# Minibinder variants against an anti-sigma factor antagonist

The target is an anti-sigma factor antagonist from Alphaproteobacteria.

Target sequence: MDLTTEHQGNQFTAFLSGQLKYQDNTEFRRLIEEINAAKVRNCVFDLSQLTAIDSAGLGMLVIASDNSETHGWEIVLRGVKGQVRKVLDLSRFDKLMTVIPDPSGE

Starting binder sequence: MNKGEQLEYIDNADIVLNYLKWAVNYPAKQAREHPKKRRLTLFMVYFLKDIAEGVIAGLAKIDDPRAREIKKQLKKVLKKIKKTIKKVKKLIN

Here is the predicted structure of the unmutated complex.
């Protein structure tokens, strides 16, 4: 996974690219700690450049959702497409957090 | 579903199965460590139940050895989810 971030006012945006898999656990935990410390109202996870997610990646998103409730920020996934969208749909992540599909339908 | 779509569904169901194997243990831990979150935790475990049942139903439409094996494992996880629901209910009451 490659990660870049942007913090503007009350919004934190994390751009994820490549694949979100087990080996990304340490980096993802650090991202969550950074978001918590930023004291924002919203965090957007932009997944438009993410091509794959595994079971550990789903777990990381659950932990992010739990942290968002504990620390009072809203979690939004945007740009979901391809395999990532299909897995998030199958696991009903739209019931856990806001999921915005990529406009391209891919 | 055509054969390619069936194979993709099976691959994604395997990911969801492995996620559920982890996820079923997470609510029990959270309920013990965070008593104030027990009602929310119970709601989440019911969600895991719904996911498992939905994927089992989807796999039942596919005639494939991997689909049958994943479905078998999902049924074991579903049994554990039901036990976790009972455990969390006891912590609330």
């Amino acid at each position: 996974m490659d990660l870049t971030t942007e913090h503007q006012g009350n919004q934190f945006t994390a751009f994820l690219s490549g694949q979100l898999k087990y080996q990304d656990n340490t980096e993802f935990r650090r991202l969550i700690e950074e978001i918590n410390a930023a004291k924002v109202r919203n965090c957007v996870f932009d997944l438009s450049q993410l091509t794959a997610i595994d079971s550990a990646g789903l777990g990381m998103l659950v932990i992010a959702s739990d942290n968002s409730e504990t620390h009072g920020w809203e979690i939004v996934l945007r740009g979901v497409k391809g395999q990532v969208r299909k897995v998030l749909d199958l696991s009903r992540f739209d019931k856990l957090m806001t999921v915005i599909p990529d406009p391209s339908g891919e | 579903m055509n054969k390619g779509e069936q194979l993709e569904y099976i691959d994604n169901a395997d990911i969801v199965l492995n996620y559920l194997k982890w996820a079923v243990n997470y609510p029990a831990k959270q309920a013990r460590e965070h008593p104030k979150k027990r009602r929310l935790t119970l709601f989440m475990v019911y969600f895991l139940k719904d996911i498992a049942e939905g994927v089992i139903a989807g796999l039942a439409k596919i005639d494939d050895p991997r689909a049958r094996e994943i479905k078998k494992q999902l049924k074991k996880v579903l049994k554990k989810i039901k036990k976790t629901i009972k455990k969390v209910k006891k912590l609330i009451n």

All structures and outcomes here are computed predictions rather than measurements, and real binding may differ.

## Polar contacts around target D66

What happens with Q30S, which shortens a glutamine on binder helix 1 that hydrogen-bonds to target D66?

Predicted binding is essentially unchanged, so the starting design remains the parent sequence, the best so far and the basis for the next candidate. S30 makes no lasting contact with the target. The lost hydrogen bond is probably worth little, as is common where water can take a partner's place.

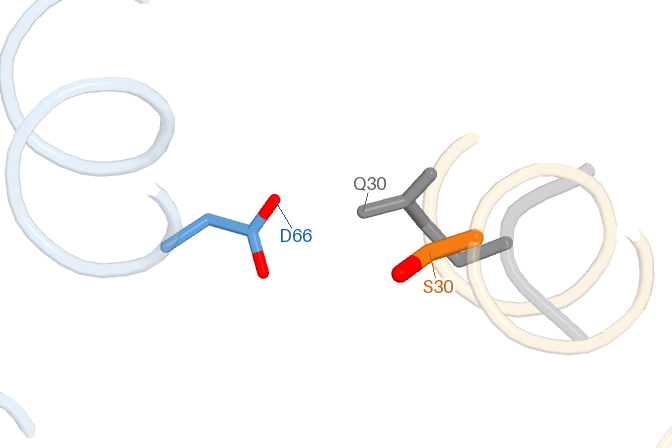
Binder mutation Q30S beside target D66, with the old side chain in gray, the new one in orange and target residues in blue. These views use one predicted model apiece and draw its polar contacts as dashes; some don't hold up in repeat predictions, and the text doesn't count them.

On binder helix 2, K37 forms a salt bridge with target D66 and a hydrogen bond to target T70. How does K37A fare?

This candidate ranks about level with the parent sequence, and K37 stays. Alanine gives up both interactions, which suggests that they barely repay the cost of holding a flexible lysine still and stripping away some of its water.

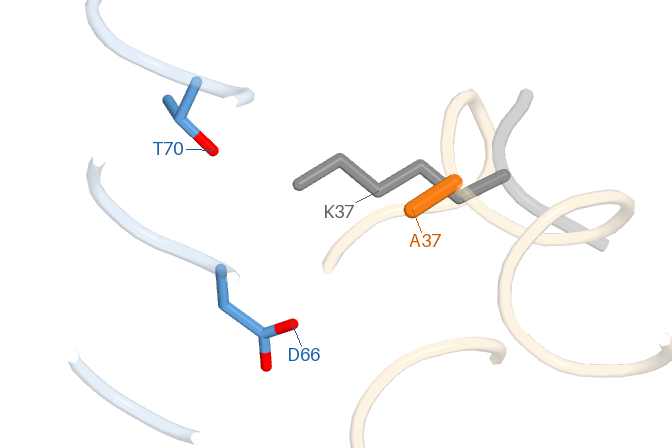
Binder mutation K37A with target D66 and T70.

## Helix 1 along target K86, L90 and S91

Binder E8, early in helix 1, lies against target K86 and forms a salt bridge with it. What does E8W do?

Predicted binding is greatly reduced, and the mutation is dropped. W8 rests against target G82 and K86 but cannot pair with the lysine's charge. Elsewhere, binder Y9 and N12 gain contact with target K86 and binder Y19 with target S91, while binder V55 leaves target L90. The lost salt bridge, a shift to accommodate the large ring, or both may be responsible.

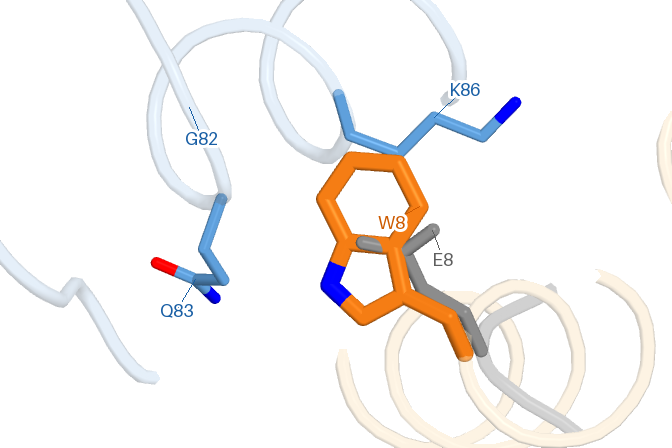
Binder mutation E8W with target G82, Q83 and K86.

How does the design respond to A13I, at a helix 1 alanine that only grazes target L90?

The ranking hardly moves, so the parent sequence keeps A13. The isoleucine does settle against target L90, but binder V55 loses its contact with that same leucine. One hydrophobic contact seems to have been traded for another.

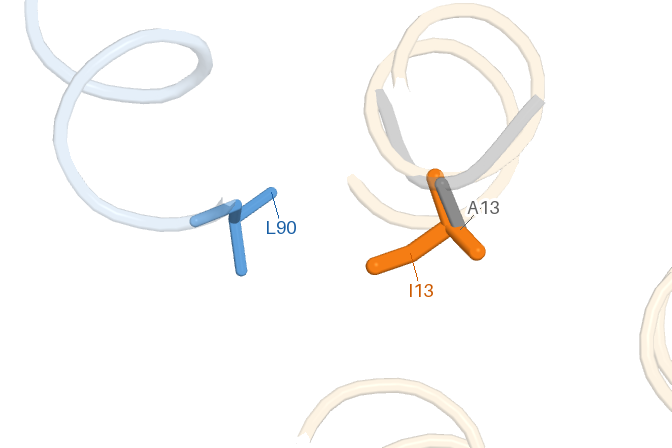
Binder mutation A13I with target L90.

One turn farther along, binder V16 sits against target L90 and S91. What is the effect of V16W?

The candidate is far inferior by the score and is set aside. The prediction cannot place this binder on the target with confidence, so there are no new contacts to interpret. A likely explanation is that a space suited to valine cannot hold tryptophan without forcing the surfaces apart.

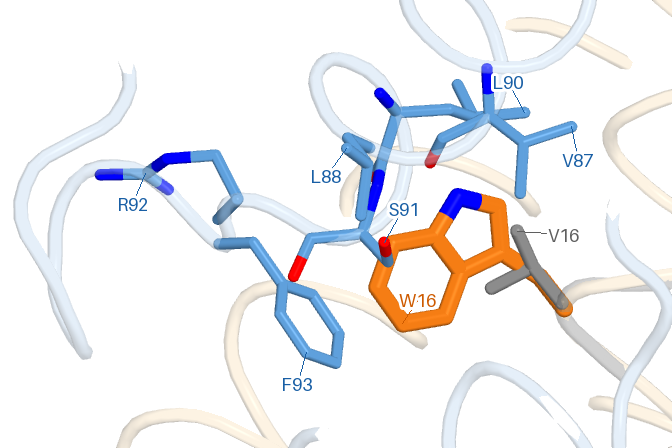
Binder mutation V16W laid onto the parent sequence's pose, with target V87, L88, L90, S91, R92 and F93.

## Side chains near target V62 and V87

Binder M44, on helix 2, only brushes target V62. What follows from M44K?

Predicted binding is improved, and M44K enters the parent sequence. K44 forms salt bridges with target D66 and E69. The gain probably comes from replacing a little-used hydrophobic side chain with a long, positive one that reaches this acidic patch. Since removing binder K37 makes little difference in the starting design, the placement of the charge appears to matter.

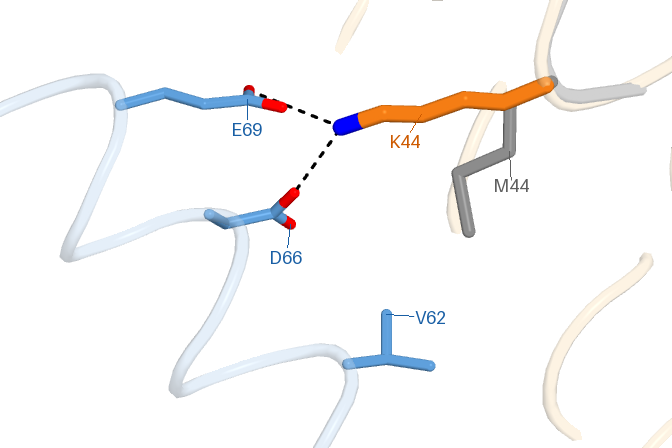
Binder mutation M44K with target V62, D66 and E69.

Back on helix 1, binder N12 touches target V87. Where does N12Q, which lengthens the side chain by one carbon, rank?

It ranks roughly alongside the parent sequence and is not kept. Q12 reaches target K86 as well as V87, while binder E8 stops packing against that lysine. The added and lost contacts may offset each other.

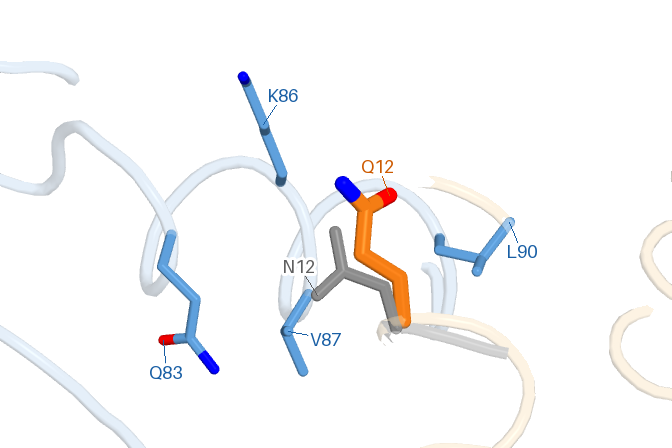
Binder mutation N12Q with target Q83, K86, V87 and L90.

What if N12E puts a negative charge in place of the same asparagine beside target V87?

Predicted binding is about the same, and N12 remains. E12 lies against target K86 and V87, yet no salt bridge appears with the lysine. Being close to an opposite charge does not seem to be enough here.

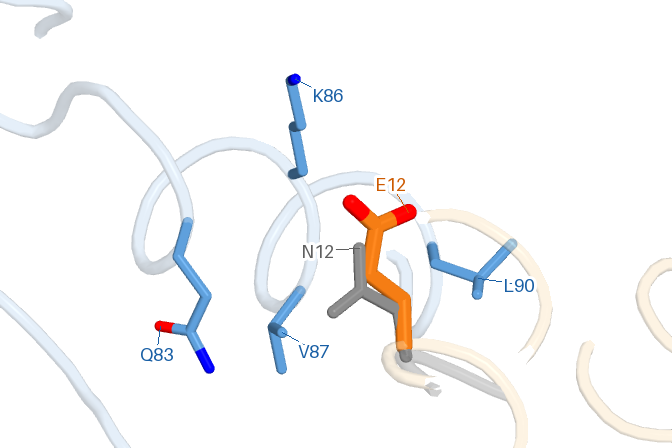
Binder mutation N12E with target Q83, K86, V87 and L90.

And what if N12R brings a positive charge to this contact with target V87?

By the score, the candidate is neither clearly superior nor inferior, so the parent sequence stands. R12 touches target K86 and V87, putting like charges close together, and binder E8 no longer packs against the lysine. The similar results for amide, acid and base suggest a partly exposed position where water screens the charge.

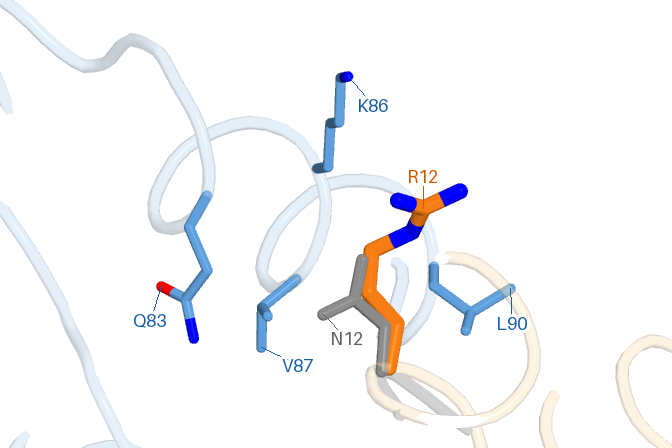
Binder mutation N12R with target Q83, K86, V87 and L90.

## The binder's aromatic residues and their neighbours

Y26, on binder helix 1, rests on target V62 and D66 and hydrogen-bonds to the latter. How does Y26H compare?

Predicted binding is nearly unchanged, and Y26 is retained. The smaller histidine has no persistent contact with the target. The tyrosine's interactions therefore seem dispensable, although the contacts alone do not show why.

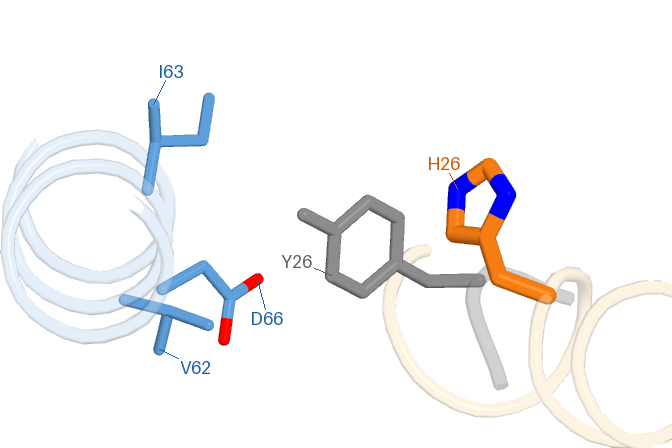
Binder mutation Y26H with target V62, I63 and D66.

On helix 2, binder F47 lies against target R92, K95 and L96. What comes of F47V?

This candidate ranks higher and becomes the parent sequence, now carrying M44K+F47V. V47 touches only target K95, and target S91 gains contact with binder Y19 while losing it with binder V16. Perhaps the phenyl ring crowds this partly charged surface and valine lets the helices settle more comfortably, but the contacts do not establish the cause.

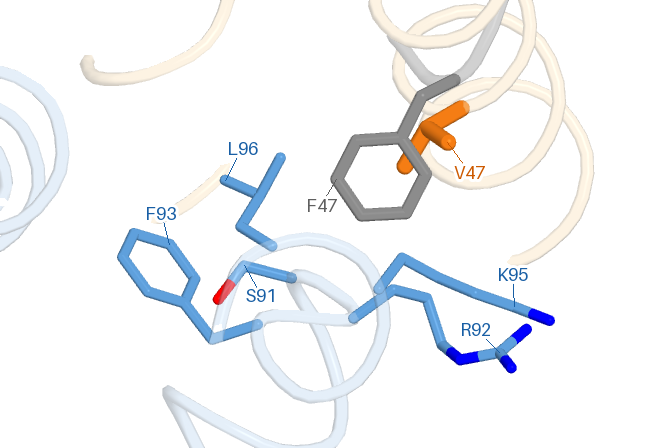
Binder mutation F47V with target S91, R92, F93, K95 and L96.

Binder Y19, in the middle of helix 1, now touches target S55, L58, V62, S91 and F93. What does Y19N change?

Predicted binding is reduced, so the tyrosine stays. N19 hydrogen-bonds to the backbone of target S55 and still meets L58, but it no longer reaches target V62, S91 or F93. Binder V55 also loses target L90. The new hydrogen bond apparently cannot make up for a ring that covers a largely hydrophobic patch.

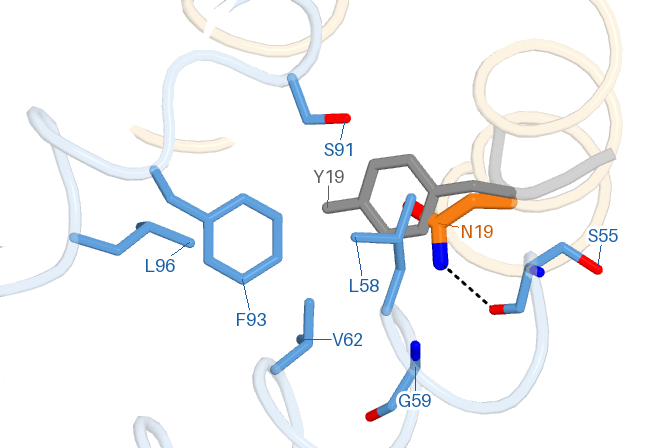
Binder mutation Y19N with target S55, L58, G59, V62, S91, F93 and L96.

Binder P27, late in helix 1, has no regular partner on the target. How does P27E fare?

It is superior by the score, and the parent sequence becomes M44K+F47V+P27E. E27 sits near target D66, a meeting of like charges that would not explain a gain, while neighbouring binder Y26 gains contact with target I63. The benefit may lie in the backbone: proline lacks the amide hydrogen used in helical hydrogen bonds, so replacing it could make this part of the helix more regular.

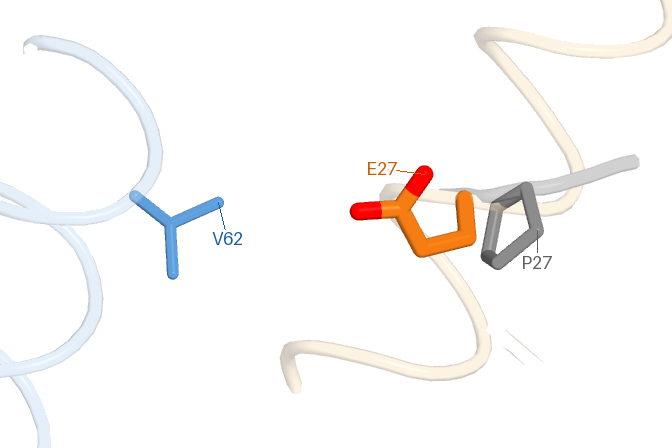
Binder mutation P27E with target V62.

## Helix 1 across target S55, V87 and L90

In this parent sequence, binder N12 still rests on target V87. What does N12E do in the new setting?

The candidate ranks about even with the parent sequence and is not carried forward. E12 again touches target K86 and V87, and this time binder E8 loses its packing against the lysine. The glutamates may simply be competing for one partner.

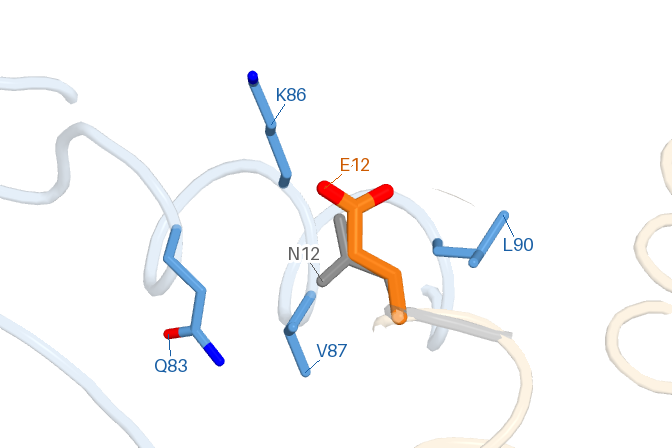
Binder mutation N12E with target Q83, K86, V87 and L90.

What is the result of Y19P, which replaces the binder ring lying against target S55, L58, V62, S91 and F93?

The candidate ranks far lower, and Y19 is kept. P19 touches only target S55 and L58. Binder I15 exchanges its packing against target S55 for a backbone hydrogen bond, and binder W22 loses target G59 and I63. Like asparagine, proline gives up the ring's coverage, but it probably also distorts the middle of helix 1, which would account for the larger loss.

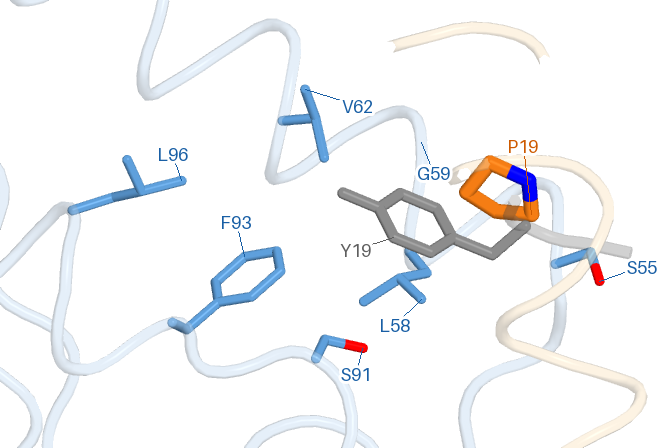
Binder mutation Y19P with target S55, L58, G59, V62, S91, F93 and L96.

How does N12Q, at the binder asparagine next to target V87, compare with the current parent sequence?

There is no appreciable change in predicted binding, and N12 stays. Q12 now touches target K86 instead of V87. This fits the view that position 12 tolerates varied polar side chains and contributes little through any particular contact.

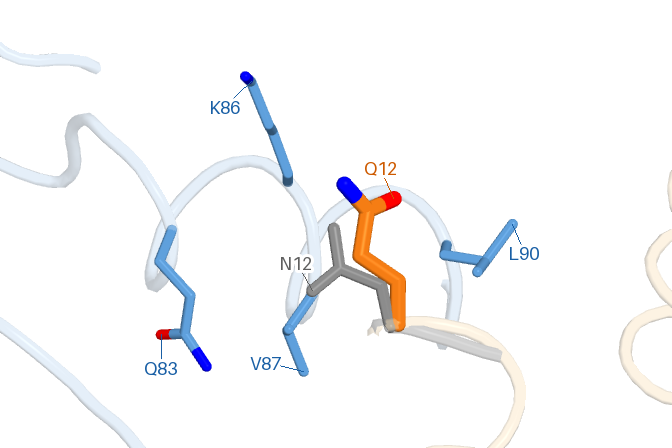
Binder mutation N12Q with target Q83, K86, V87 and L90.

Next to it on helix 1, binder A13 makes only glancing contact with target L90. What happens with A13V?

The candidate is comparable to the parent sequence by the score and is not adopted. V13 still only skims target L90, and binder V55 loses its contact there. As with isoleucine, extra bulk seems to disturb a nearby contact for no net gain.

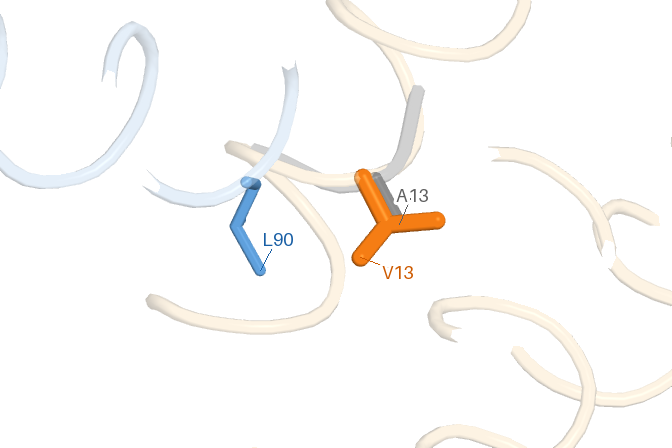
Binder mutation A13V with target L90.

## The interface as a whole

The best design of the series carries M44K+F47V+P27E. It ranks far higher than the starting design, and its interface is predicted with confidence.

Final binder sequence: MNKGEQLEYIDNADIVLNYLKWAVNYEAKQAREHPKKRRLTLFKVYVLKDIAEGVIAGLAKIDDPRAREIKKQLKKVLKKIKKTIKKVKKLIN

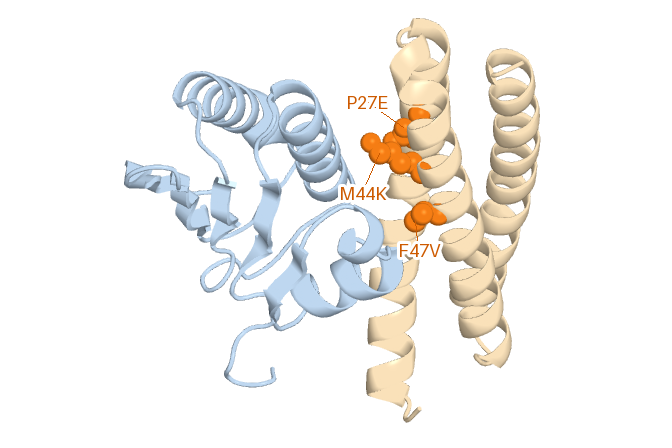
The whole final complex, with the target in pale blue, the binder in pale orange and the side chains that differ from the start as orange spheres.

The predictions favor a binder whose helix 1 lays a large aromatic ring, Y19, over target L58, V62 and F93. They also favor a compact hydrophobic residue at binder position 16, against target L90, and glutamate at binder position 8, paired with target K86. Binder Y9, I15, W22, I51 and V55 extend the modelled contact surface, though no candidate tests them.

On binder helix 2, the predictions prefer lysine at position 44, facing target D66 and E69, and valine over phenylalanine at position 47, beside target K95. On helix 1, they prefer glutamate to proline at position 27, probably for helix geometry more than for charge. Binder positions 12, 13, 26, 30 and 37 are largely indifferent to the mutations tried.

By these predictions, the changes to avoid in the binder are tryptophan at position 8 or 16 and the replacement of Y19 with a small polar residue such as asparagine or, worse, with proline.